Student: Which surface of the amidase AmpD does this nanobody cover?

Target: MHTDQHWLSEASQVPSPNFDDRPDPDDISLLVIHCISLPPGEFGNACIDQLFCNRLNPDEHPYFKEIHQLTVSSHLVIKRSGEIVQYVPFDKRAWHAGQSNYEGRERCNDFSIGIELEGTEAVPYTEAQYLELAAVVKTLLATYPGLSGQRITGHSDIAPGRKTDPGESFDWQKFYCLLGK

Starting nanobody: QVQLVESGGGLVQAGGSLRLSCAASGRPISIYAVGWFRQAPGKEREFVAAIGAGGGSTYYADSVKGRFTISRDNAKNTVYLQMNSLKPEDTAVYYCAATAALHLTVGAEEYTYWGQGTQVTVSS

Computed backbone of the complex, before any changes:
């Protein structure tokens, strides 16, 4: 697994229009872990691709009527099977963090990579997801010198009191163990 | 638009129980994350509990963990807050709120729809 012009070699590429330039393209210095499911609690469909590409159909589910106009993205989604989808090249700013702060620095989109795990805050993530997440993060740590094992957070950590993802269902100890191997 | 109406507040002695209801109309409650917030006089509104859309995920403020339970009954279009082992510190106006956020959220600013509130008073 490696990067090619900021695209991950083992990822399916589904380019999103929901990105812009980082203020400093050499400042890639934080990893943010999220979770996502569309509709809530449902997995294994194309709805996340559709949301991130502004193609979510509001008539397919009542939840979509509320959210289909959001202009959001993350760099990666790791599906329940371990399939990796990339929407935004890593040197570009994805729109995943919202109002955020990491160690006193606001606007975490500017300097972070957003990784979504297909899941919920309550349902355990799969073994395949942990293995692929560890492999992806090892690759990114080797590629981007501003990243480190001490600069990996959940969305909840950079938006305390606002966000809860990836939730208590994400086993940080398991992830760090796999990352150390 | 969804409209939210709280009920079930009142006066209760410390150690007692109350069940709050948040009845939704206009849209199915099942498509929303629903949160309970409370505000005591002179204090900021604080998070109490939330339940995710579809009903799986729940989160609780530390001050209420083990004493309060949030649940939903989508057939009745209603979310409940079961409050047990009540303390005088639980005295507040309790608000129900709903949002269609992509993730379960605990921040009041993330919630779009709000009820009018119901008073809970816990006497010692």

Tutor: It covers a pocket lined by target residues H34, C35, E116 and D165, a helical patch around Y63 and E66, and the loop from G161 to T164. Numbering runs sequentially along each chain. Mutations are in the nanobody, and the residues they touch are AmpD's. All structures and binding changes here are computed by a model, not measured.

Student: The first trial pairs H103R and V106I in CDR3. H103 packs against C35 and D165 and hydrogen-bonds to C35's backbone, while V106 rests on G161 and R162. What happens?

Tutor: The pair is predicted to bind better and becomes the baseline. R103 keeps the backbone bond and forms salt bridges with E116 and D165, despite the positive K163 nearby. I106 also reaches T164, and binder S57 gains hydrogen bonds to E121 and A122. Either mutation could be responsible.

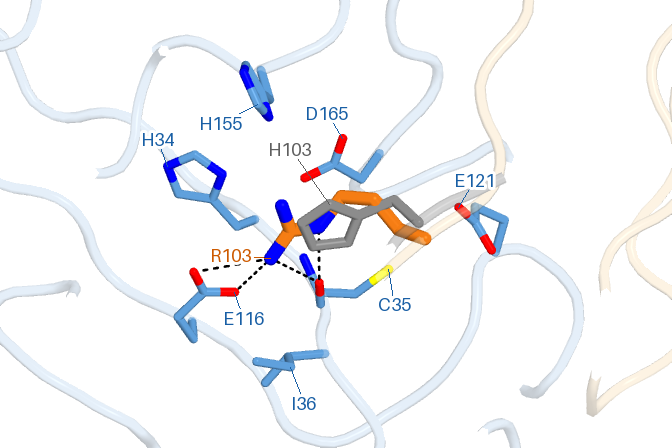
H103R near target C35, E116 and D165, with the old side chain gray, the new one orange and target residues blue. Dashes in these pictures mark polar contacts in a single prediction; some don't hold up in repeat predictions, and the text doesn't count them.

Student: What about I31F in CDR1, where isoleucine packs against P62 and Y63?

Tutor: It is predicted to bind much worse, with no reliable placement on AmpD. The rigid ring may be too bulky for this spot.

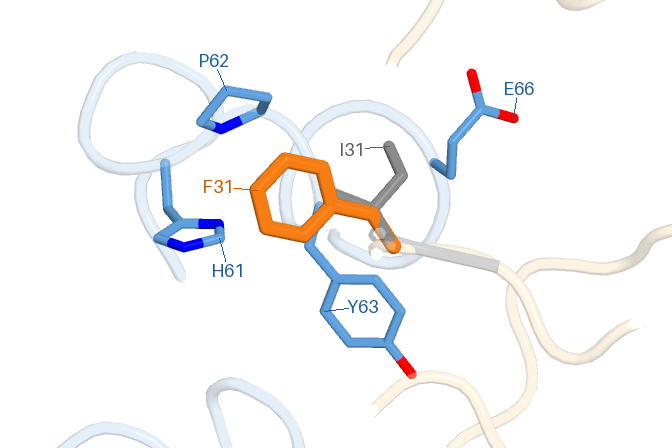
I31F beside target P62, Y63 and E66.

Student: Next come T105W and I106Y. Both old residues hydrogen-bond to R162's backbone, and I106 packs along that loop.

Tutor: The calculation strongly disfavors them and finds no convincing arrangement. Adjacent aromatics might crowd the loop.

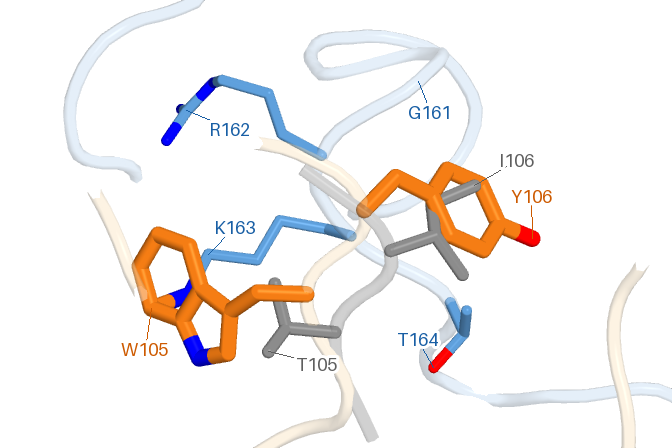
T105W and I106Y along target G161 to T164.

Student: And R27K, in CDR1? The arginine forms a salt bridge with E66.

Tutor: Predicted binding is unchanged, so the baseline stays. Lysine keeps the bridge, suggesting either positive side chain serves.

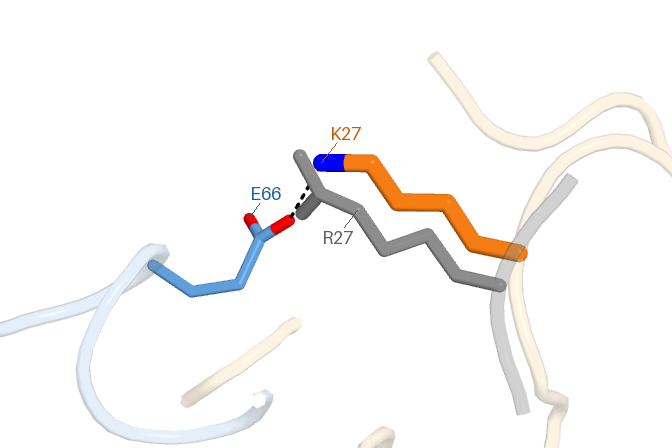
R27K beside target E66.

Student: How about I106L with E109D? I106 lies on G161, R162 and T164, while E109 only grazes R162.

Tutor: The calculation has no preference, and neither is kept. Leucine makes the same contacts as isoleucine. The shorter D109 loses steady contact and binder G107 loses its backbone bond to G161, apparently at little cost.

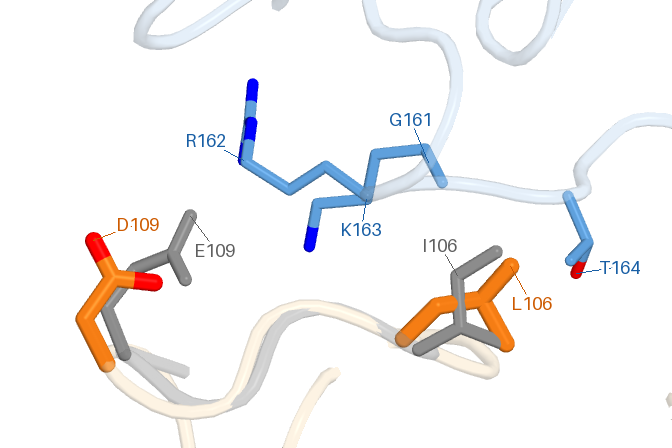
I106L and E109D near target G161 to T164.

Student: Now L102M, I106K and E110M. L102 packs on L51 and L70, I106 lines the loop, and E110 forms salt bridges with R162 and K163.

Tutor: Much worse binding is predicted, without a dependable pose. Removing an acid and adding lysine beside a positive loop could be costly, though methionine at 102 may contribute.

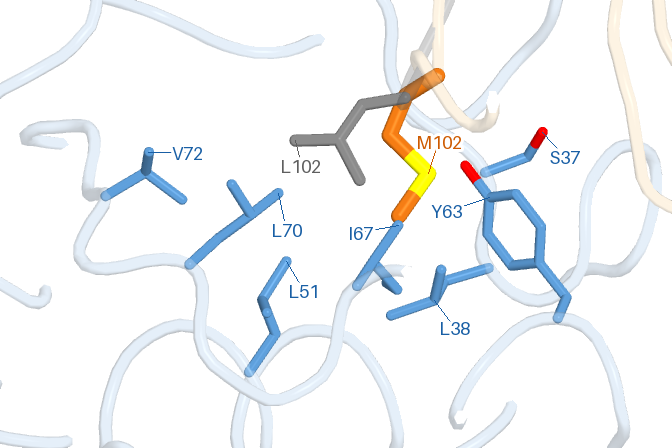
L102M, laid onto the earlier pose, near target L51, Y63 and L70.

Student: What of G54I, T105D and I106L? G54, in CDR2, brushes P40 and G41, and the others hold R162's backbone.

Tutor: This set is heavily disfavored by the calculation, and its position is uncertain. Leucine at 106 was tolerated earlier, so I suspect bulk at 54 or charge at 105.

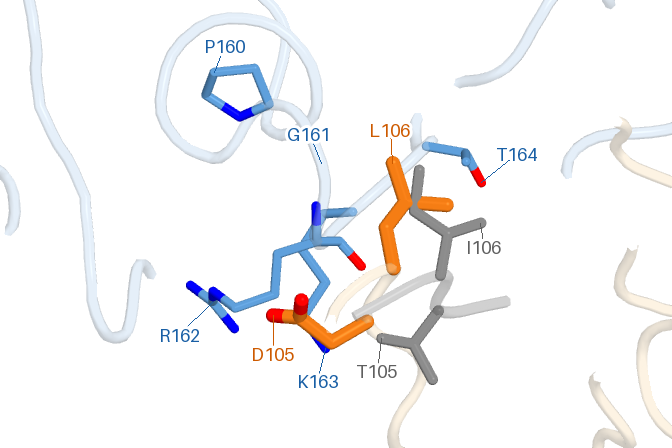
I106L and T105D, laid onto the earlier pose, along target P160 to T164.

Student: Suppose T105D comes with A53I and A101I. T105 bonds to R162's backbone, A53 touches P40, and A101's backbone bonds to Y63.

Tutor: That is also predicted to bind far worse, with no trustworthy pose. The recurring T105D is a suspect, but the enlarged alanines could also interfere.

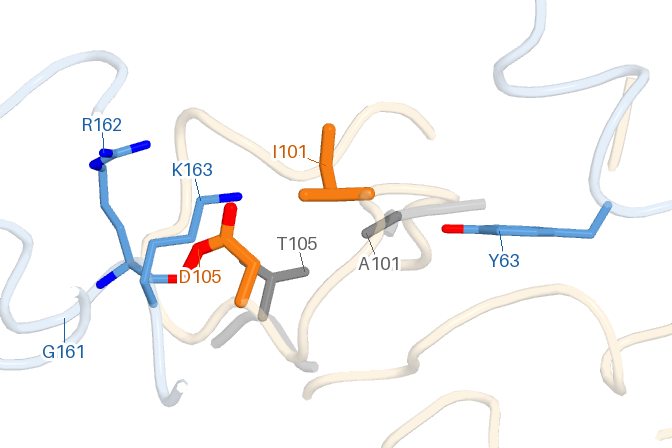
T105D and A101I with target Y63, R162 and K163.

Student: What does R103V do? The arginine bridges E116 and D165 and bonds to C35's backbone.

Tutor: It is predicted to bind about equally well, so arginine stays. Valine simply packs against C35 and D165. The salt bridges may therefore add little overall, perhaps because burying a charge near K163 has a price.

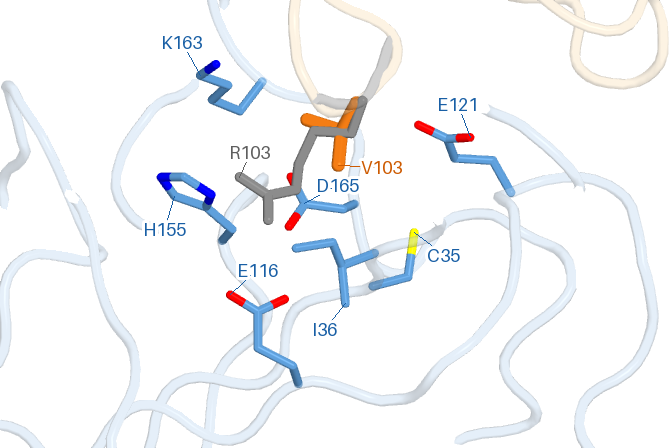
R103V among target C35, E116, K163 and D165.

Student: Next are R27L, I31Q and, in CDR3, Y113W. R27 and Y113 make polar contacts with E66, and I31 packs on P62 and Y63.

Tutor: The calculation strongly disfavors the trio and cannot place it confidently. Losing E66's positive partner or making a packing residue polar might explain it.

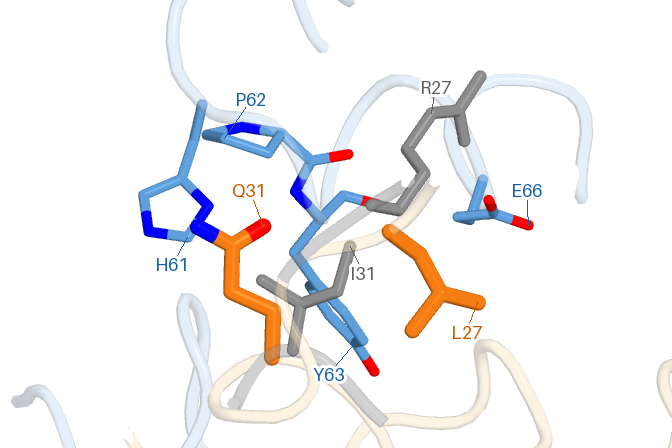
R27L and I31Q, laid onto the earlier pose, near target P62, Y63 and E66.

Student: And Y32R with Y59F? Y32, in CDR1, packs against and hydrogen-bonds to E66; Y59, in CDR2, rests on T164.

Tutor: Predicted binding is far worse, and no clear pose emerges. Arginine might seem to suit E66, so the contacts offer no ready explanation.

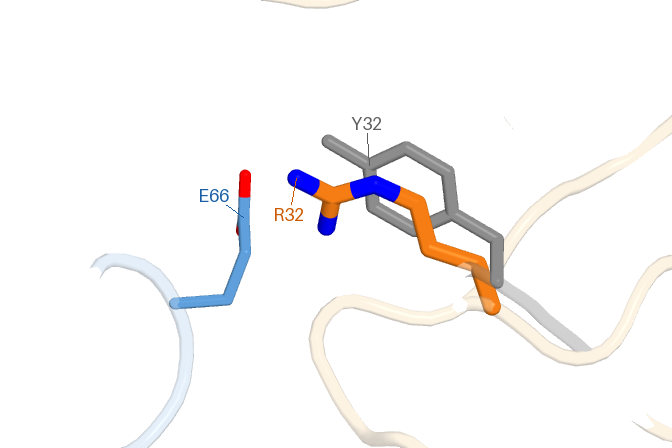
Y32R, laid onto the earlier pose, beside target E66.

Student: Take R27H, L102V and Y113S. R27 and Y113 engage E66, while L102 sits against L51 and L70.

Tutor: They are predicted to bind much worse, without a settled pose. All are shorter and may fall short of their partners, and histidine is usually uncharged.

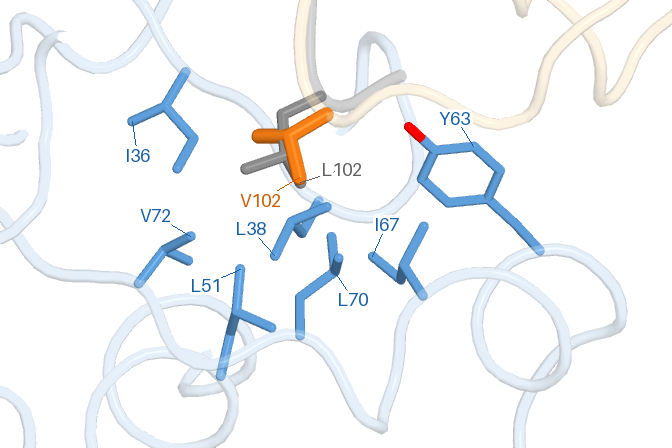
L102V among target I36, L51, Y63 and L70.

Student: What about S57A in CDR2? The serine hydrogen-bonds to E121 and A122's backbone.

Tutor: The calculation sees no real difference, and serine stays. Alanine packs against the same residues, so those bonds seem dispensable.

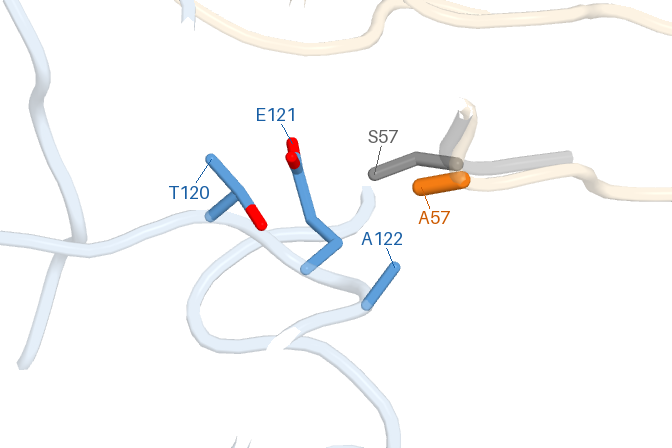
S57A beside target E121 and A122.

Student: Now G56E, A100V and L104F. G56 has no steady contact, A100 packs on Y63 and E66, and L104's backbone bonds to E121.

Tutor: The calculation favors this set, which becomes the baseline. E56 skims G41, T120 and A122, V100 keeps alanine's partners, and F104 packs on E121. Binder L102 now reaches I36 and R103 reaches H34, while Y32 lets go of E66. Fuller packing may help, but no single mutation can be credited.

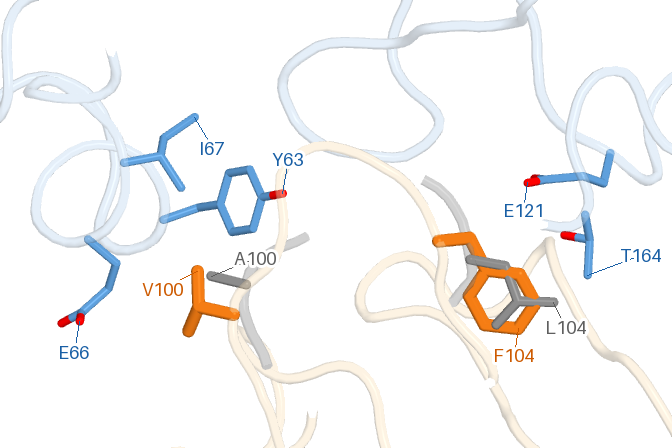
A100V and L104F with target Y63, E66 and E121.

Student: How do G54A, Y59E and R103K fare? G54 grazes P40, Y59 lies on T164, and R103 engages H34, C35, E116, K163 and D165.

Tutor: They are predicted to bind worse and are dropped. A54 packs on P40 and E59 on T164. K103 keeps the salt bridges and the H34 hydrogen bond but loses C35 and K163. That looser fit, or the lost ring at 59, could be the cause.

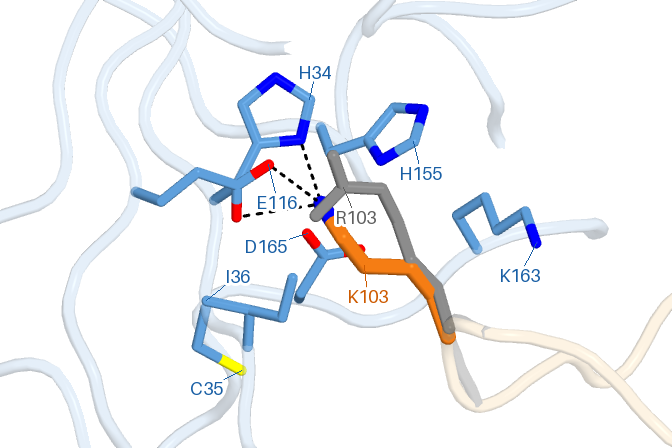
R103K among target H34, C35, E116 and D165.

Student: And A101V, where alanine's backbone hydrogen-bonds to Y63?

Tutor: Better binding is predicted, so it joins the baseline. Valine keeps that bond, while binder S57 loses its bond to E121. The contacts don't explain the gain; a branched side chain might stiffen CDR3.

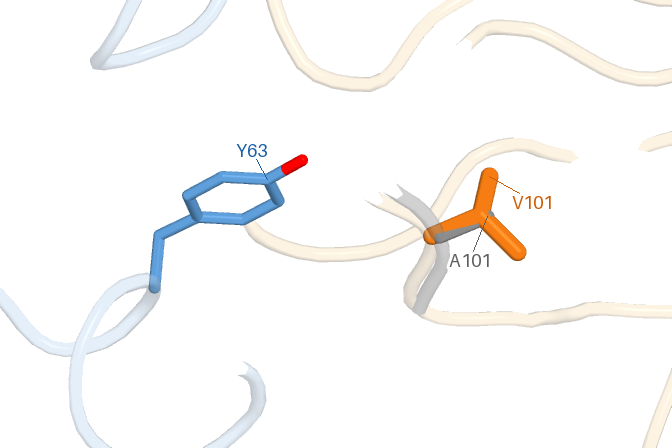
A101V beside target Y63.

Student: What about I31L with R103I? I31 now packs on P62 and E66, and R103 holds its polar network in the pocket.

Tutor: The pair is strongly disfavored by the calculation, with no reliable pose. Valine was tolerated at 103 in an earlier baseline, so losing the charge may not be the whole story; the shape of either new side chain could matter.

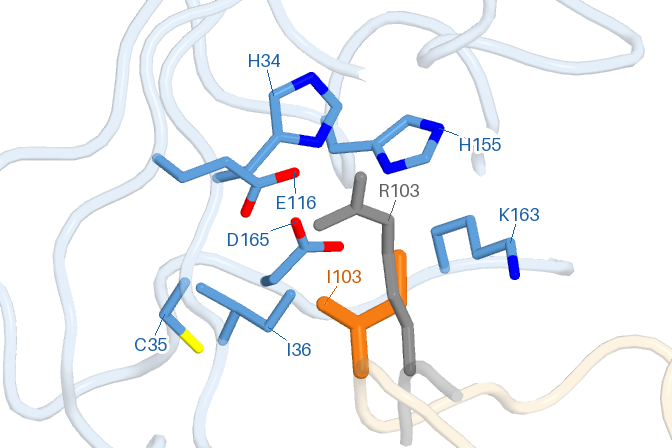
R103I among target H34, C35, E116 and D165.

Student: Which design is best overall?

Tutor: The one carrying G56E, A100V, A101V, H103R, L104F and V106I. It is predicted to bind far better than the start, with a confidently modelled interface.

Final nanobody: QVQLVESGGGLVQAGGSLRLSCAASGRPISIYAVGWFRQAPGKEREFVAAIGAGGESTYYADSVKGRFTISRDNAKNTVYLQMNSLKPEDTAVYYCAATVVLRFTIGAEEYTYWGQGTQVTVSS

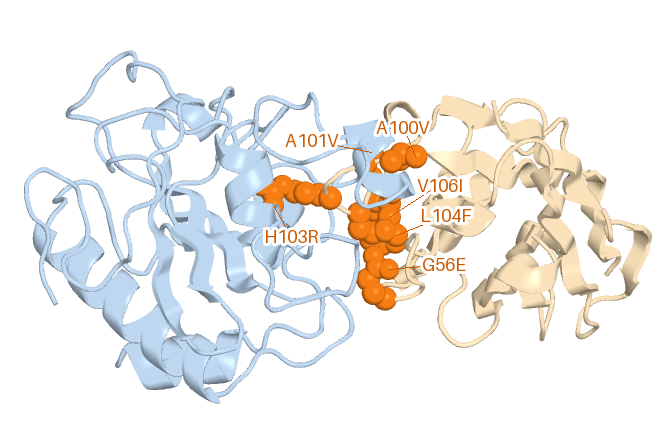
The final complex, with AmpD pale blue, the nanobody pale orange and the mutated side chains as orange spheres.

Student: So what does this target want from a binder?

Tutor: The predictions favor an interface carried mainly by CDR3. Its hydrophobic side chains are valines at 100 and 101 beside target Y63, leucine at 102 against I36 and L51, and phenylalanine at 104 on E121. Arginine at 103 suits the acidic pocket, although valine matched it once. Along the target's positive loop, they favor threonine at 105, isoleucine or leucine at 106, and glutamate at 110. Outside CDR3, they favor a positive residue at 27 facing E66, isoleucine at 31 against P62, and tyrosine at 59 on T164.

The clearest thing to avoid is phenylalanine at 31. Replacing L102 or T105, putting an aromatic or lysine at 106, and removing the charge at 27 or 110 also look risky, though those were disfavored only in combinations.